Fitting a nanobody to a Rhodococcus DUF3263 protein

A phenylalanine, set in a short loop of prolines and glycines between helices, is the most distinctive residue at this site on the DUF3263 domain-containing protein from Rhodococcus. A nanobody was mutated against this target in successive rounds, with each variant made from and compared with the best design so far, the current lead. All structures and outcomes described here were computed from predicted models of the interface, and none was measured.

The target sequence, which may be one domain of the protein: MDAESSAIVDFAVRWLPFGGPPADDILVEFGISMLTFAQRIEKILVSGRPTGLSLAERNGLREMVAVVGRTAERG

The starting nanobody: QVQLQESGGGLVQPGGSLRLSCIASGRTSSIIGSGWFRQVPGKERTFVSGINLIIDTTYYVNSVKGRFTISRDRAKNTVYLQMNSLKPEDTAVYYCAAQDGLTFRLYWGQGTQVTVSS

Predicted starting complex, target first:
Amino acid sequence: MDAESSAIVDFAVRWLPFGGPPADDILVEFGISMLTFAQRIEKILVSGRPTGLSLAERNGLREMVAVVGRTAERG
Amino acid sequence: QVQLQESGGGLVQPGGSLRLSCIASGRTSSIIGSGWFRQVPGKERTFVSGINLIIDTTYYVNSVKGRFTISRDRAKNTVYLQMNSLKPEDTAVYYCAAQDGLTFRLYWGQGTQVTVSS
């Protein structure tokens, strides 16, 4: 996994105790929208490349992406 | 819109126990995650423990695993941190945080001091 993808995943995992990172924090750290952040996480999860994530972490990130997707469609 | 109030901090001897409480009030129905951070003067606030309220999964920083337990009482809108086998390095101000699932904004409490000392 390249350095940018690794940084995005590590940041998302830090926020697994919650539903996901705040949009402002994503903007400060990566300069991207919450929707773009979620799309990058989803792409990493479906890529088949090794991530080092446990099953619980993968499941948590999938749910985070789904929650962000629902929020973005409303806004 | 969400107010958080911590309680249960105090002075305790090494090896002792404390139970922190975080009561949420206001528009609490959209909270999707809650947890505890701690801060030592001159350092950044760091993650201690959290609970993802959507998937009911708990998380702990490695230094507290086996000693601290996070739990919740949904009816009381309260999250607890049971702290056992306390060490001097656990001394910090402990902050409760909660995340709103509509905005993903974090709400913070005022903090409660935990001091572990002889």
């Amino acid at each position: 996994m390249d350095a940018e993808s690794s940084a995005i995943v590590d940041f998302a995992v830090r926020w697994l105790p919650f539903g996901g990172p705040p949009a402002d924090d994503i903007l400060v750290e990566f300069g991207i929208s919450m929707l773009t952040f979620a799309q990058r996480i989803e792409k990493i999860l479906v890529s088949g490349r090794p991530t080092g994530l446990s099953l619980a972490e993968r499941n948590g990130l999938r749910e985070m992406v789904a929650v962000v997707g629902r929020t973005a469609e409303r806004g | 819109q969400v107010q958080l109030q911590e309680s249960g901090g105090g002075l305790v001897q090494p090896g002792g126990s404390l139970r922190l409480s975080c009561i949420a009030s206001g528009r609490t129905s959209s909270i999707i995650g809650s947890g505890w951070f701690r801060q030592v003067p001159g350092k950044e606030r760091t993650f201690v423990s959290g609970i993802n309220l959507i998937i009911d999964t708990t998380y702990y920083v490695n230094s507290v695993k086996g000693r601290f337990t996070i739990s919740r009482d949904r009816a009381k809108n309260t999250v607890y941190l049971q702290m056992n086998s306390l060490k001097p390095e656990d001394t910090a101000v402990y902050y409760c945080a909660a995340q709103d699932g509509l905005t993903f904004r974090l709400y913070w409490g005022q903090g409660t001091q935990v001091t572990v000392s002889s």

Round 1 tested Ala97→Trp in the nanobody's CDR3, and the mutation was computed to be unfavorable. It replaced a methyl group with a bulky indole. Neither the starting design nor the variant could be placed reliably on the target, so no contact explained the result.

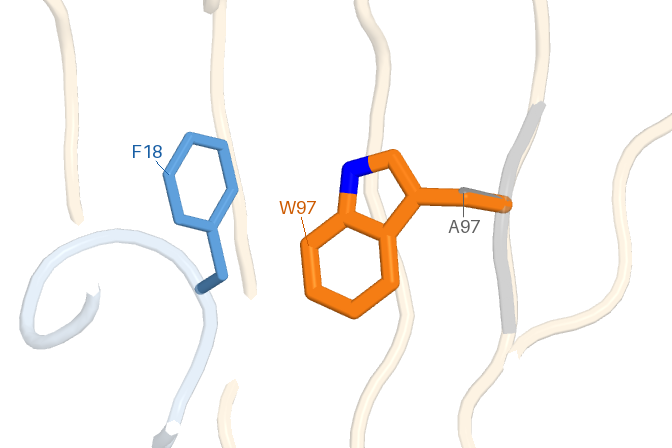
Ala97→Trp near target Phe18, with the old binder laid onto the new pose, the old side chain in gray, the new one in orange and the target in blue. Here and below, any dashes link polar atoms that lie close in one sampled model; a bond that most other predictions lack is treated as absent in the text.

In round 2, Ile32→Ser in CDR1 was computed to be unfavorable. A branched hydrocarbon gave way to a small polar side chain, but the binding mode was uncertain both before and after, leaving the cause unknown.

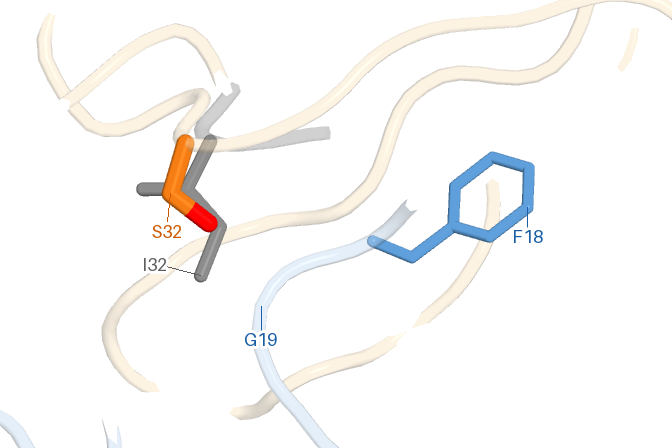
Ile32→Ser beside target Phe18 and Gly19.

Round 3 brought Gly50→Glu in CDR2, also computed to be unfavorable. It added bulk and negative charge where there had been no side chain. Again there was no trustworthy complex to interpret, and the starting design remained the current lead.

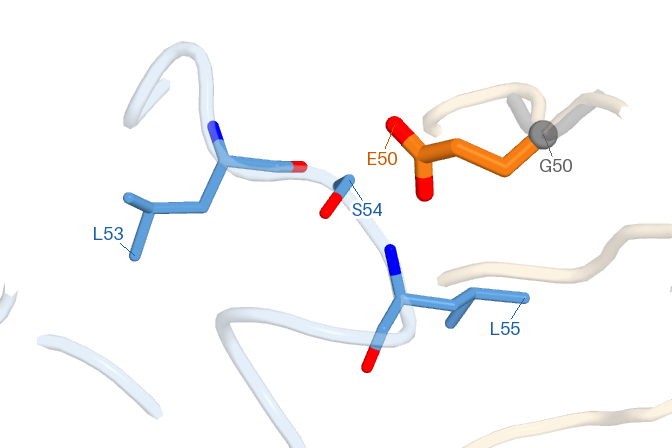
Gly50→Glu with target Leu53, Ser54 and Leu55, the old binder laid onto the new pose.

Ile55→Tyr, made in CDR2 in round 4, was computed to be favorable. The nanobody now took up a well-defined position, with Tyr55 resting against Glu63 on a target helix. An aromatic ring can lie along the methylene groups of a glutamate, which may have helped settle the complex. This variant became the current lead.

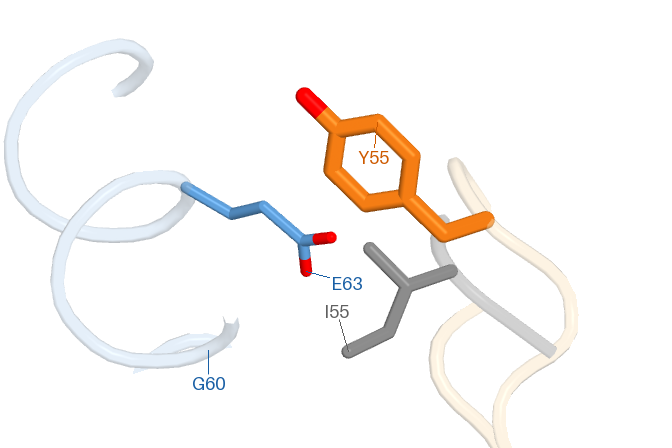
Ile55→Tyr beside target Gly60 and Glu63.

Round 5 tested Leu106→Ile in CDR3, and the computed effect was unfavorable. Leu106 had lain against target Trp15 and Pro22, whereas the isoleucine variant could not be placed with confidence. The two side chains share a size and greasy character but branch differently, suggesting that this patch was sensitive to shape.

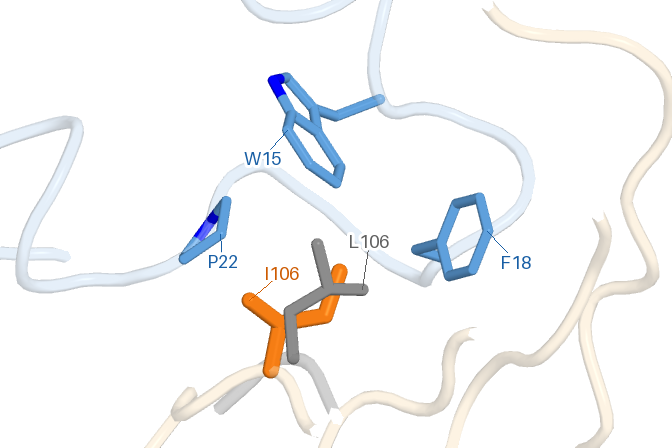
Leu106→Ile with target Trp15, Phe18 and Pro22.

In round 6, Tyr55→Lys in CDR2 was computed to be strongly unfavorable. Tyrosine had packed against target Glu63, and a lysine might have been expected to form a salt bridge there. Instead the binding mode became uncertain. A nearby opposite charge was apparently a poor substitute for packing by a less flexible, uncharged side chain.

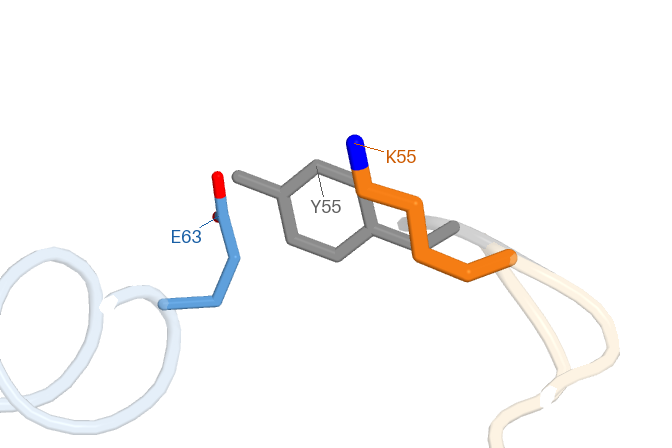
Tyr55→Lys beside target Glu63.

Round 7 made Gln99→Gly in CDR3, a change computed to be strongly unfavorable. Gln99 had formed hydrogen bonds to the backbone of target Phe18 and Gly20, and with glycine no reliable complex emerged. A glycine-rich loop leaves its backbone accessible to a side-chain amide, so the mutation probably removed an anchor. It may also have loosened CDR3.

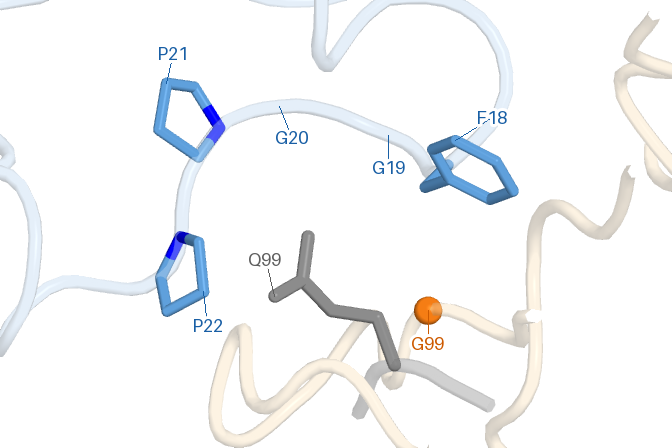
Gln99→Gly alongside the target loop from Phe18 to Pro22.

Phe104→Trp, the CDR3 mutation of round 8, was computed to be strongly favorable. Phe104 had touched target Met34 and Val68 while its backbone formed a hydrogen bond with that of target Ala23. Tryptophan kept these interactions and also packed against target Gly19, Gly20, Ala23 and Val67. The larger indole appeared to fill the mostly nonpolar space between loop and helices more completely. Although nanobody Tyr59 lost contact with target Leu16, Trp104 was carried forward alongside Tyr55.

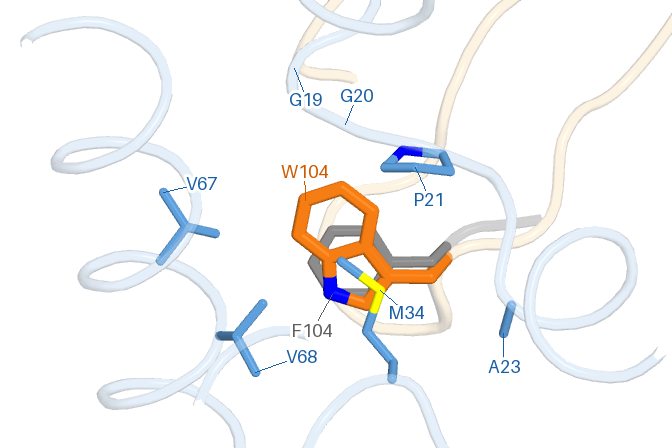
Phe104→Trp among target Gly19, Gly20, Pro21, Ala23, Met34, Val67 and Val68.

Round 9 tested Gln99→Arg in CDR3, with a strongly unfavorable computed result. In the current lead, Gln99 lay against target Phe18 and formed a hydrogen bond to the backbone of Gly20. Arginine kept both interactions and added a bond to the Phe18 backbone, while nanobody Tyr59 regained target Leu16. Elsewhere, however, nanobody Ile32 left target Gly19, nanobody Tyr55 left target Glu63, and Trp104 lost its backbone bond with target Ala23. The longer side chain seemed to gain locally by displacing other parts of the interface.

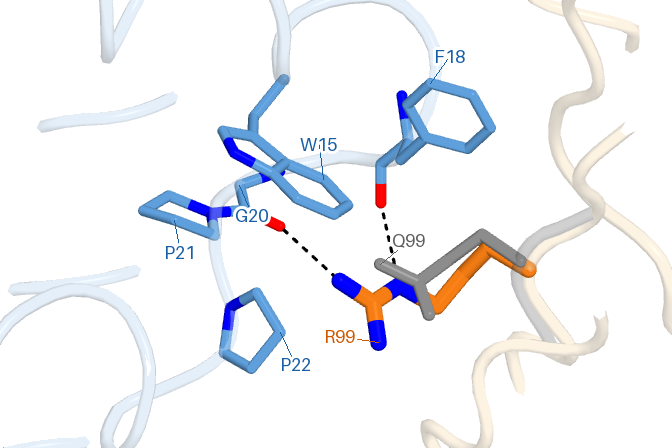
Gln99→Arg with target Trp15, Phe18, Gly20, Pro21 and Pro22, the old binder laid onto the new pose.

In round 10, Tyr55→Val in CDR2 was computed to be favorable. Valine still touched target Glu63, and the new contacts came from its neighbors. Nanobody Ile54 now met Glu63 too, while nanobody Asn52 gained a hydrogen bond to the backbone of target Leu16 and a backbone-to-backbone bond with target Pro17. The compact side chain may have let CDR2 sit closer. The similar isoleucine had fared worse than tyrosine, however, so the benefit may have depended on exact size or on the presence of Trp104. The current lead now carried Val55 and Trp104.

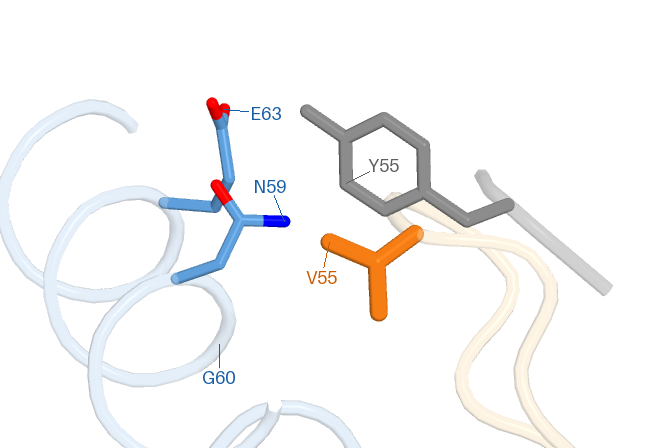
Tyr55→Val with target Asn59, Gly60 and Glu63, the old binder laid onto the new pose.

Round 11 returned to Ala97→Trp in CDR3, which in this background was computed to be strongly unfavorable. Ala97 had sat directly against target Phe18, and the variant had no dependable placement. An indole probably could not fit where a methyl group already met the target's ring.

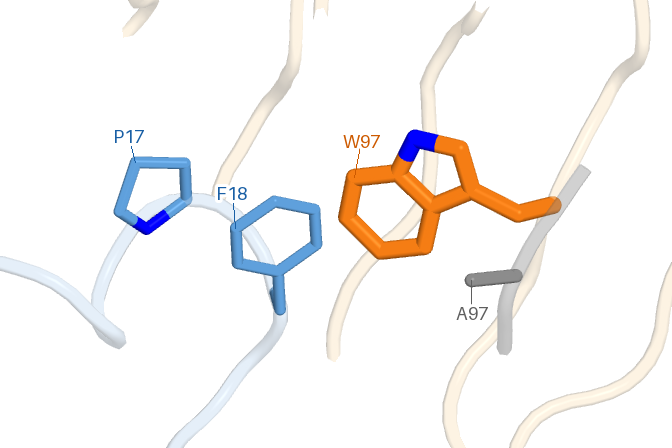
Ala97→Trp beside target Pro17 and Phe18.

Gly35→Val in CDR1 followed in round 12 and was computed to be strongly unfavorable. Glycine had only grazed target Phe18, whereas valine pressed against both Pro17 and Phe18, and nanobody Trp104 gained packing with target Ala23. In exchange, framework Phe37 lost target Trp15, framework Phe47 lost target Phe18, and Asn52 lost its backbone bond with target Pro17. The space left by glycine seemed to be what allowed the target loop to seat against the framework.

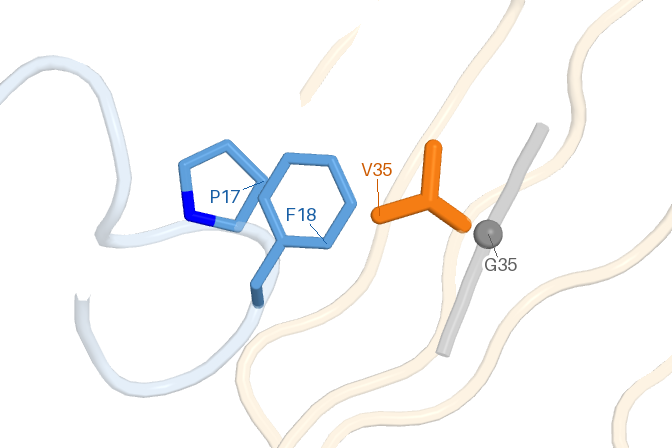
Gly35→Val beside target Pro17 and Phe18.

For round 13, the computed effect of Ile54→Tyr in CDR2 was unfavorable. Isoleucine had touched target Glu63, but tyrosine lay against Val67, a helical turn farther along. Nanobody Val55 also lost Glu63, and the backbone bond between Asn52 and target Pro17 disappeared. Accommodating the ring probably shifted CDR2.

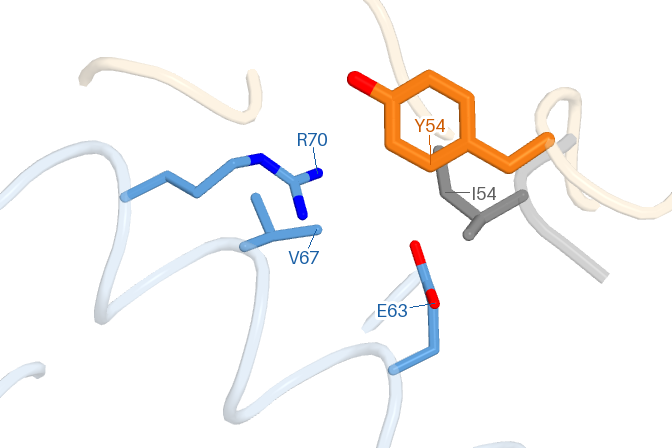
Ile54→Tyr with target Glu63, Val67 and Arg70.

Round 14 retried Gln99→Arg in CDR3, now alongside Val55, and it was again computed to be strongly unfavorable. Glutamine had packed against target Phe18 and bonded to the Gly20 backbone, and this time the arginine variant could not be reliably positioned at all. Together with the glycine result, this suggested a need for a neutral polar side chain of about glutamine's length.

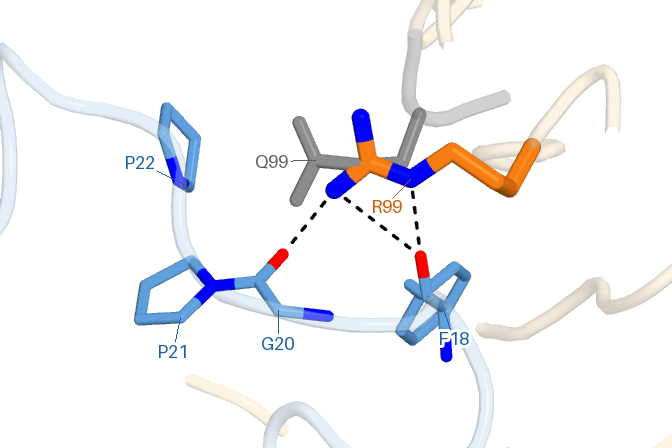
Gln99→Arg with target Phe18, Gly20, Pro21 and Pro22.

In round 15, Leu106→Lys in CDR3 was computed to be strongly unfavorable. Leucine had covered target Trp15 and Pro22, and with lysine the arrangement of the complex became doubtful. Bringing a charge against these largely nonpolar rings probably cost more than the change of shape introduced by isoleucine.

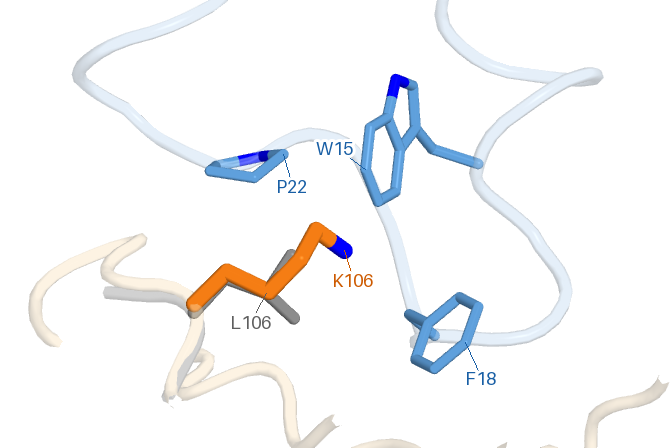
Leu106→Lys with target Trp15, Phe18 and Pro22, the variant laid onto the earlier design's pose.

Ser34→Met, made in CDR1 in round 16, was computed to be about neutral. Both side chains only brushed target Pro17 and Phe18, so methionine's extra length apparently added little to the interface. The current lead kept its serine.

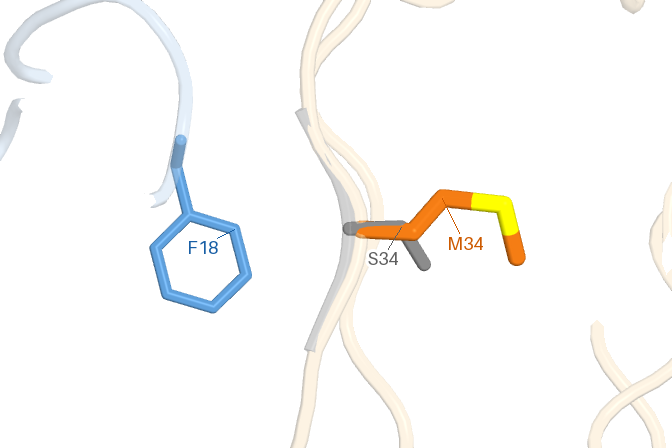
Ser34→Met near target Phe18.

Round 17 tested Tyr59→Ile in CDR2, and the mutation was computed to be strongly unfavorable. In the current lead, Tyr59 spanned target Leu16 and Pro17. Isoleucine reached only Pro17, and nanobody Trp104 also lost a contact with target Met64. The broad ring probably covered this edge of the loop in a way that a shorter, branched side chain could not.

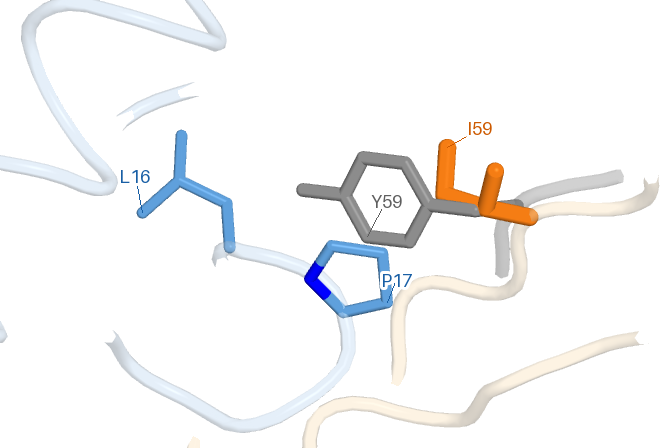
Tyr59→Ile beside target Leu16 and Pro17.

The best design overall was the one made in round 10, which differed from the start by Ile55→Val and Phe104→Trp. It was computed to be far more favorable than the starting nanobody, and its interface was predicted with confidence.

Its sequence: QVQLQESGGGLVQPGGSLRLSCIASGRTSSIIGSGWFRQVPGKERTFVSGINLIVDTTYYVNSVKGRFTISRDRAKNTVYLQMNSLKPEDTAVYYCAAQDGLTWRLYWGQGTQVTVSS

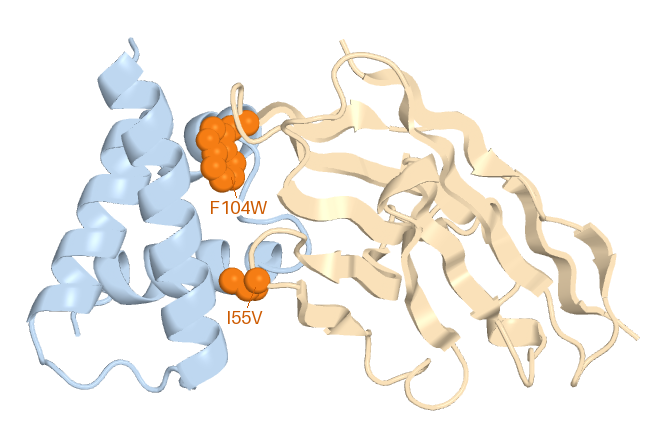
The whole final complex, with the target in pale blue, the nanobody in pale orange and the side chains from Ile55→Val and Phe104→Trp as orange spheres.

The predictions favored a binder that made room for the target's Phe18 loop and surrounded it with well-fitted side chains. On the nanobody, small Gly35 and Ala97 left the space, aromatic Phe37, Phe47 and Tyr59 lined it, and Ile32 touched target Gly19. Asn52 and Gln99 supplied hydrogen bonds to the target backbone. A large aromatic residue, Trp104, bridged the loop and target Met34, Met64, Val67 and Val68, while Leu106 suited target Trp15 and Pro22. Against target Glu63, the models favored compact aliphatic packing from Ile54 and Val55.

The predictions disfavored added bulk at nanobody positions 35, 54 and 97, positive charge at 55, 99 and 106, altered branching at 106, and loss of the amide at 99 or the ring at 59. A new contact at the mutated residue did not by itself improve predicted binding, particularly when it came at the expense of backbone hydrogen bonds elsewhere in the interface.